Q: The starting design is an antibody Fv against the U-box domain of Arabidopsis thaliana U-box domain-containing protein 11.

Target: TIPVDFLCPVSLELMKDPVIVATGQTYERAYIQRWIDCGNLTCPKTQQKLENFTLTPNYVLRSLISRWCAEHNIE

Starting design: VH: EVQLVESGGGLVQPGGSLRLSCAASGFTLSNYVMNWVRQAPGKGLEWVGEILKNGPRITTHYAESVKGRFTISRDDSKNSLYLQMNSLKTEDTAVYYCARLLSPFFIVRSPEEGMEPWGQGTTVTVSS VL: DIVMTQTPLSLSVTPGQPASISCKSSQSLLFMRTKTDLNWVLQKPGQSPQRLIYELSKRDSGVPDRFSGSGSGTDFTLKISRVEAEDVGVYYCMQSLLLPTFGQGTKLEIK

Predicted starting complex, target first:
């Protein structure tokens, strides 16, 4: 019942620190950072080249996930 | 043949410094994430740190127990990996291995690229 | 960091008998829908570690088929169907999905 938009496309786990990449996609910070650190130059989901490696916090999604978790008694 | 050979271990007093070397042959070191792993006497394996493959900048990561005291570097012209250890403590006493540990995000295109060689280890003893 | 917990820490096995080693991770090692980054490493007496199993169940080159890995998400098992004298050593589970971490090790001995 977890909304798919709340799951990291790489880890398939509920995101705790969602970050936006250059393609507009959102990932769990630890996993996308590892992806980039291992030399991958593409967005995992879209396969498009990342124009930069800046990871921008997705505070709106973080808030939505936090509220959803509180409503469902999930940590 | 893919091979890693560590050197530079020895006896050092607490607070001292030591630099370990790891010479790679049979592959280009800078194309891979390279790791230092240590094993204290009678204990298990403990990851020490990593240096990432070549890219726009060199990135390193360290275990919390060594952060700020140890520095990993690479000399591409010598195909060699280094571990600079400063402010050594008795709990740093261990056999130190260099190893090629592959990320699951690394795409393997040949059997050799999928290998995870370890060196034979070099012993560091930190004692008064 | 991902914590890897092994049981048992020590195992004595009669030659020819099976052995089983458990490993639990503090978070799922599943990634990209279907892959699991659980690896098994063996350190024989007086030797450097060497990989046995990667990606949960894939045997490395030269590893006998009596070694098998299995598991799900956070619970993993290494099985040796018939233990031989050459199998003695310390077995570690490990992951490199994030910063690499090792289990405590399981010492396998022949009784």
């Amino acid at each position: 019942t977890i909304p798919v938009d709340f799951l990291c496309p790489v880890s398939l786990e509920l995101m705790k620190d969602p970050v936006i990449v250059a393609t507009g996609q959102t990932y769990e910070r630890a996993y996308i950072q590892r992806w980039i650190d291992c030399g991958n130059l593409t967005c995992p989901k879209t396969q498009q080249k990342l124009e930069n490696f800046t990871l921008t916090p997705n505070y709106v999604l973080r808030s939505l996930i936090s509220r959803w978790c509180a409503e469902h008694n999930i940590e | 043949e893919v091979q890693l050979v560590e050197s530079g271990g020895g006896l050092v007093q607490p607070g001292g410094s030591l630099r370990l070397s790891c010479a790679a042959s049979g592959f280009t070191l800078s194309n891979y994430v390279m790791n230092w792993v240590r094993q204290a006497p009678g204990k298990g394996l403990e990851w020490v740190g990593e240096i990432l493959k070549n890219g726009p900048r060199i990135t390193t990561h360290y275990a919390e127990s060594v952060k700020g005291r140890f520095t990993i570097s690479r000399d591409d012209s010598k195909n060699s990996l280094y571990l600079q250890m400063n402010s050594l403590k008795t709990e740093d006493t261990a056999v130190y291995y260099c190893a090629r540990l592959l990320s699951p995000f690394f795409i393997v295109r040949s059997p050799e690229e999928g290998m995870e060689p370890w060196g034979q280890g070099t012993t560091v003893t930190v004692s008064s | 960091d991902i914590v890897m917990t092994q049981t048992p820490l020590s195992l004595s096995v009669t030659p020819g008998q099976p052995a089983s080693i458990s490993c639990k991770s503090s978070q799922s090692l599943l990634f990209m829908r279907t892959k699991t980054d659980l690896n098994w490493v063996l350190q024989k007496p007086g030797q450097s570690p060497q990989r046995l199993i990667y990606e949960l169940s894939k045997r490395d080159s030269g590893v006998p088929d009596r070694f098998s890995g299995s598991g799900s998400g956070t619970d993993f098992t290494l099985k040796i169907s018939r233990v031989e004298a050459e199998d003695v050593g310390v077995y570690y589970c490990m992951q490199s999905l994030l910063l690499p971490t090792f289990g405590q090790g399981t010492k396998l001995e022949i009784k």

With each chain numbered sequentially, how does the Fv sit?

A: VH Phe105, in CDR-H3, lies against target Val10, Arg34 and Trp35, with a backbone hydrogen bond to Asn40. In CDR-H2, VH Glu50 forms a salt bridge with target Arg34, while VH Leu52 and Lys53 cover target Asp37 to Gly39. CDR-L1 meets the target loop around Val10, and CDR-L3 rests on the helix at target Ala30 and Tyr31. All structures and binding effects here are computed predictions, not measurements.

Q: If this design acquires VH Phe105Trp, which way does binding move?

A: Downward, the prediction says. Phenylalanine fits among target Val10, Arg34 and Trp35, whereas the tryptophan mutant cannot be placed reliably. The larger indole may be too bulky for that space. The start remains the incumbent, the best design so far.

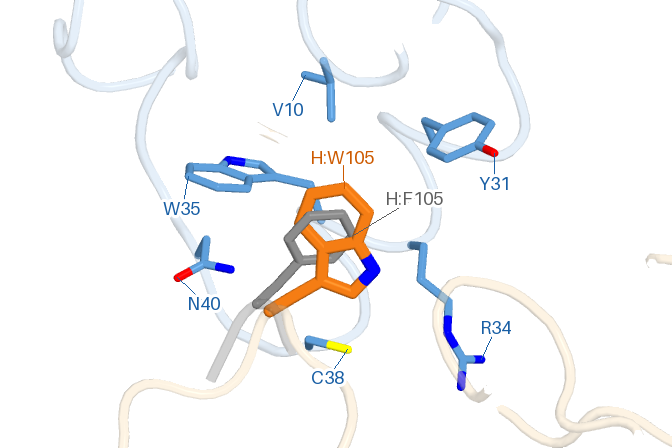
VH Phe105Trp, old side chain gray and new orange, with target residues including Val10, Arg34 and Trp35 in blue. In every panel, a dashed line is a polar contact in that particular model; only those that persist from model to model count as bonds in the text.

Q: Gain, loss or no change from VH Val108Ile with VL Arg33Gly/Ser96Thr?

A: Essentially no predicted change. Glycine at VL 33 gives up most of arginine's contact with target Leu12, VL 96 loses a marginal touch on target Arg34, and VH 108 has no lasting contact either way. A new hydrogen bond from VH Asn54 to the target Ile36 backbone may compensate.

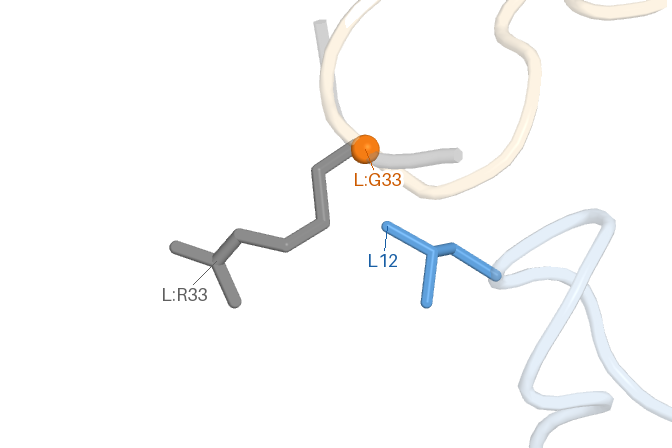
VL Arg33Gly beside target Leu12.

Q: Does VH Leu52Asn/Phe105His with VL Leu98Ile improve binding?

A: No, predicted binding is slightly worse. VH Asn52 and VL Ile98 keep their predecessors' contacts. VH His105 hydrogen-bonds to the target Trp35 backbone but leaves Val10, and VL Gln27 loses its bond to target Tyr31. A polar ring may suit this largely hydrophobic site less well, though its effect is not isolated.

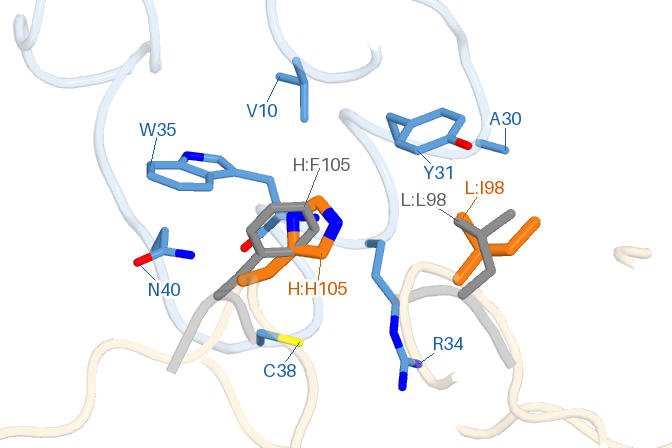
VH Phe105His and VL Leu98Ile with target Ala30, Tyr31, Arg34 and Trp35.

Q: Would VH Leu52His with VL Leu30Ser/Leu98Phe hurt the binder's grip?

A: Yes, it is expected to weaken binding. VH 52 moves from target Asp37 to Cys38, VL Ser30 gains a hydrogen bond to target Glu13, and VL Phe98 adds packing against target Arg34. But the pose shifts, separating VH Phe105 from target Val10 and breaking the bond between VL Gln27 and target Tyr31. The new contacts apparently do not repay those losses.

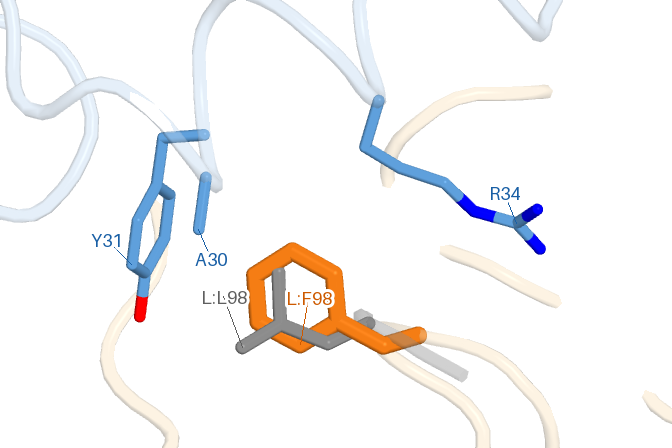
VL Leu98Phe with target Ala30, Tyr31 and Arg34.

Q: Suppose the incumbent takes on VH Val33Ile/Lys53Gln/Val108Ile. Where does binding go?

A: Probably nowhere; the prediction stays flat. VH 53 lets go of target Cys38 and Gly39, and the two isoleucines only graze the target. VH Leu52 and Asn54 pick up target Cys38, perhaps making up the difference.

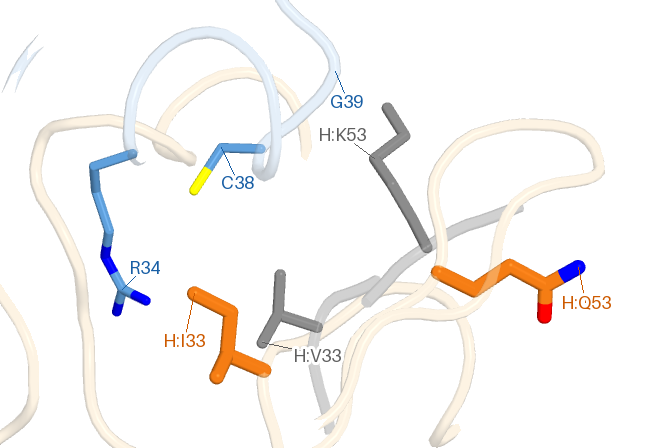
VH Val33Ile/Lys53Gln with target Arg34, Cys38 and Gly39.

Q: Is VL Ser96Thr alone a gain, a loss or neither?

A: Neither, as modelled. Both small hydroxyl side chains merely brush target Arg34 from CDR-L3, so the added methyl seems to matter little, despite some rearranged contacts nearby. The start is still the incumbent.

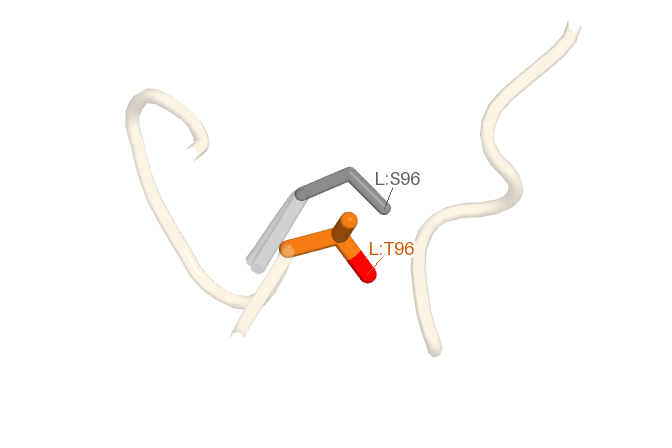
A close-up of VL Ser96Thr.

Q: Does VL Phe31Ile improve binding to the target?

A: Yes, predicted binding improves. Phenylalanine at this CDR-L1 position only skims target Val10, while isoleucine settles against it. VL Ser28 also gains a backbone hydrogen bond to target Glu13, and VL Met32 reaches target Pro44, suggesting that the whole loop seats better. This mutant becomes the incumbent.

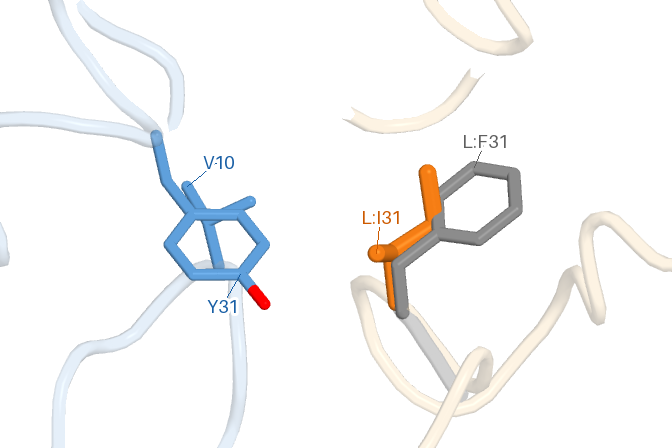
VL Phe31Ile with target Val10 and Tyr31.

Q: Would VH Phe105Leu with VL Gln27Trp/Leu30Ser loosen the grip?

A: Yes, predicted binding is far weaker. The mutations remove both the VH 105 ring lying against target Trp35 and the VL 27 amide bonded to target Tyr31, and shorten VL 30 near target Leu12. No dependable pose emerges, so there are no new contacts to show which matters most.

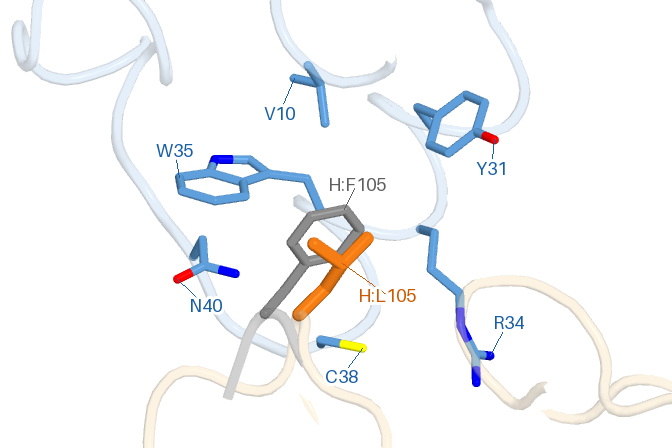
VH Phe105Leu with target Val10, Arg34, Trp35 and Cys38.

Q: Which direction would binding take with VH Leu52Lys/Arg57Met/Phe105Tyr?

A: Downward, by the prediction. VH Tyr105 keeps target Arg34 and Trp35 but loses Val10, Cys38 and the backbone bond to Asn40. VH 52 trades target Asp37 for Cys38, and VH 57 loses a faint contact with target Gln33. Tyrosine's hydroxyl may be hard to accommodate, although the other mutations could contribute.

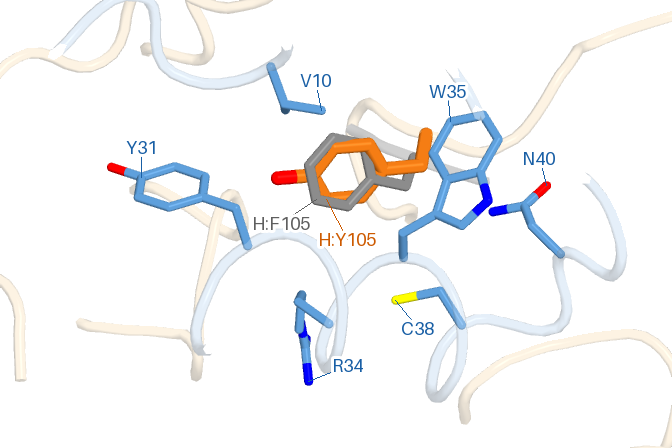
VH Phe105Tyr with target Val10, Arg34, Trp35, Cys38 and Asn40.

Q: Gain, loss or no change from VH Lys53Gln/Pro56Leu with VL Ile31Phe?

A: A predicted loss. In CDR-H2, VH 56 comes away from target Phe53 and VH 53 from target Cys38. VL Phe31 still meets target Val10, but VL Met32 loses target Trp35 and Pro44. Proline's rigidity may help shape CDR-H2, though this mutant cannot single it out.

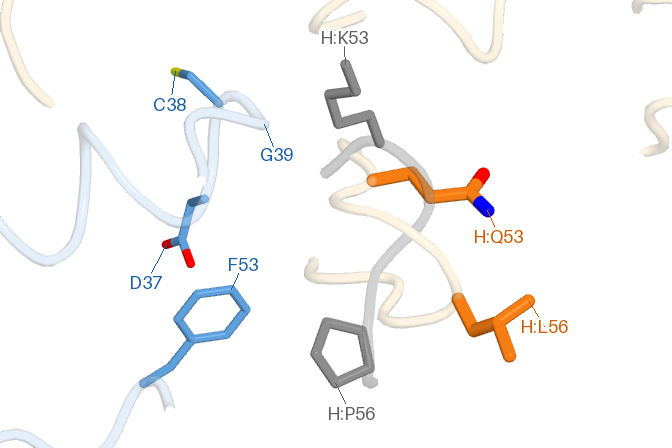
VH Lys53Gln/Pro56Leu with target Asp37, Cys38, Gly39 and Phe53.

Q: Does VL Met32Ile strengthen binding?

A: No, predicted binding is probably worse. Both residues touch target Val10 and pair with it backbone to backbone, but only methionine extends to target Trp35 and Pro44. The shorter, branched isoleucine seems to lack the reach. The incumbent still carries only VL Phe31Ile.

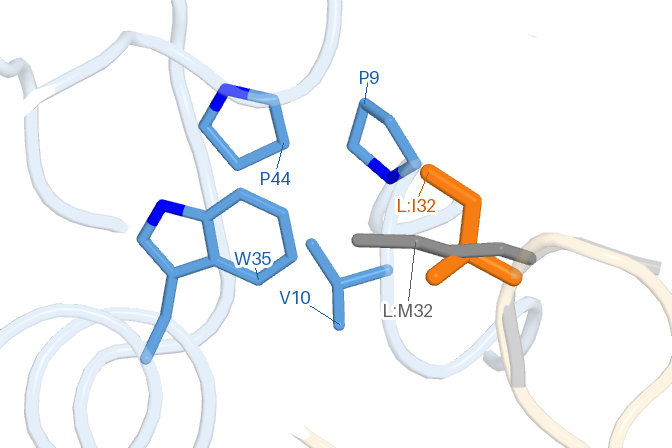
VL Met32Ile with target Pro9, Val10, Trp35 and Pro44.

Q: Would VH Lys53Gln/Phe105Met/Phe106Glu hurt the binder's hold?

A: No, it is predicted to improve it. VH Met105 exchanges target Val10 for Tyr31 while keeping Arg34, Trp35, Cys38 and the backbone bond to Asn40. VH Glu106 sits more firmly against target Cys38 than phenylalanine does, as VH Gln53 eases away. Flexible methionine may follow the helix surface better than a rigid ring, but the credit belongs to the set. All three carry forward.

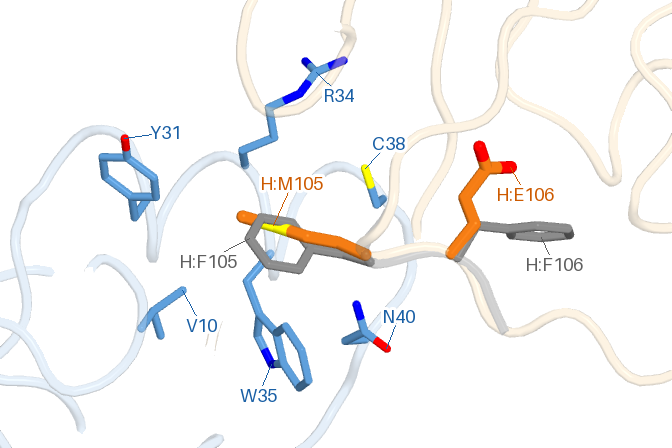
VH Phe105Met/Phe106Glu with target Tyr31, Arg34, Trp35 and Cys38.

Q: If that incumbent acquires VH Ile107Pro with VL Ile31Phe/Arg33Gly, which way does binding move?

A: Upward, as computed. VH 107 goes from grazing target Asn40 to resting on Gly39. VL Phe31 now spans target Val10 and Trp35, while VL Met32 shifts from target Trp35 to Pro44. VL Gly33 largely gives up target Leu12. Proline may steady CDR-H3, and glycine may let CDR-L1 accommodate the ring, which would make the preference at VL 31 depend on its surroundings. This mutant is the new incumbent.

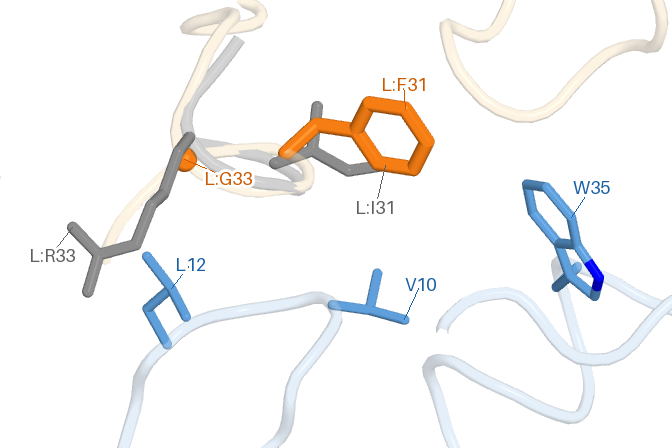
VL Ile31Phe/Arg33Gly with target Val10, Leu12 and Trp35.

Q: Does VH Arg57Met bring a gain, a loss or no change?

A: No appreciable change is predicted. In the incumbent, VH Arg57 forms a salt bridge with target Asp37; methionine instead lies against target Phe53. The hydrophobic contact may offset the lost charge pair, and the incumbent keeps arginine.

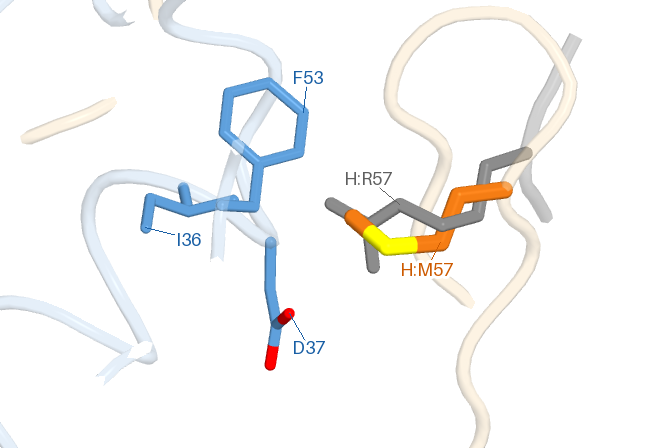
VH Arg57Met with target Ile36, Asp37 and Phe53.

Q: Does VH Met105Phe with VL Gly33Arg/Leu99Arg improve binding?

A: No, it makes predicted binding far worse. The contacts do not explain so large a drop: VH Phe105 keeps methionine's partners and adds target Val10, VL Arg33 regains target Leu12, and VL Ser28 slips off target Glu13. VL 99 barely reaches target Arg34 either way. An arginine there could repel that positive side chain, but its effect is not isolated.

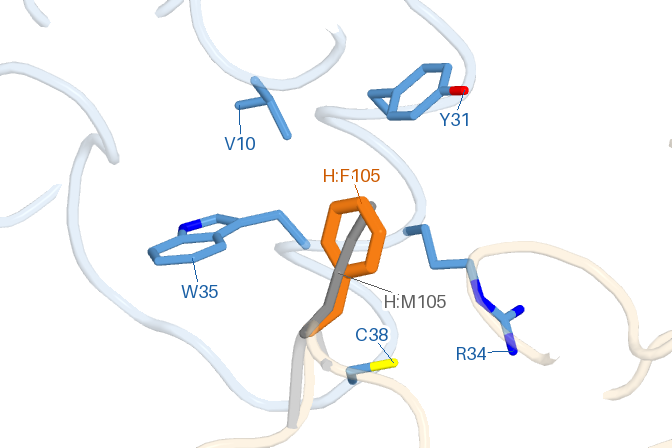
VH Met105Phe with target Val10, Tyr31, Arg34, Trp35 and Cys38.

Q: Which design is best overall?

A: The one carrying VH Lys53Gln/Phe105Met/Phe106Glu/Ile107Pro and VL Arg33Gly, with VL 31 back at phenylalanine. Its predicted binding is far better than the start's, and its interface is modelled confidently.

Its sequence: VH: EVQLVESGGGLVQPGGSLRLSCAASGFTLSNYVMNWVRQAPGKGLEWVGEILQNGPRITTHYAESVKGRFTISRDDSKNSLYLQMNSLKTEDTAVYYCARLLSPMEPVRSPEEGMEPWGQGTTVTVSS VL: DIVMTQTPLSLSVTPGQPASISCKSSQSLLFMGTKTDLNWVLQKPGQSPQRLIYELSKRDSGVPDRFSGSGSGTDFTLKISRVEAEDVGVYYCMQSLLLPTFGQGTKLEIK

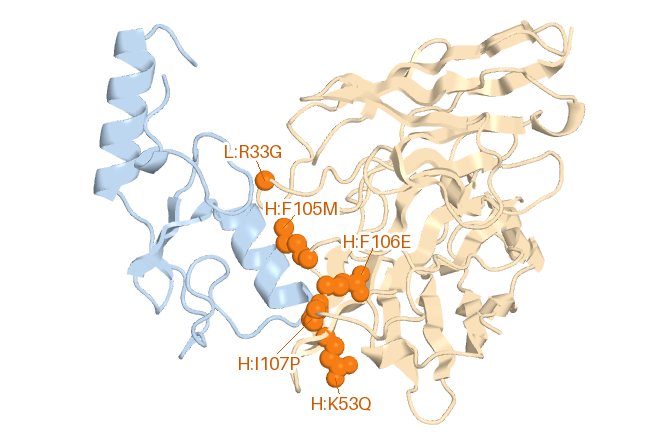
The whole final complex, target pale blue and binder pale orange, with side chains that differ from the start as orange spheres.

Q: What does this target want from a binder?

A: The predictions favor hydrophobic cover for target Tyr31, Trp35, Cys38 and Val10, with polar contacts alongside. At VH 105 that means methionine, in the company of VH Glu106 and Pro107. CDR-L1 does best with a hydrophobic VL 31 against target Val10 and probably a long, flexible methionine at VL 32. VL Leu97 and Leu98 cover target Tyr31, to which VL Gln27 hydrogen-bonds. Acidic VH Glu50 pairs with target Arg34, and the VH Asn54 amide bonds to the target backbone, while the VH Arg57 salt bridge looks replaceable.

The predictions disfavor tryptophan at VH 105 and probably isoleucine at VL 32. Tyrosine, leucine or histidine at VH 105, leucine at VH 56, tryptophan at VL 27 and arginine at VL 99 also deserve caution, though each is judged only alongside other mutations.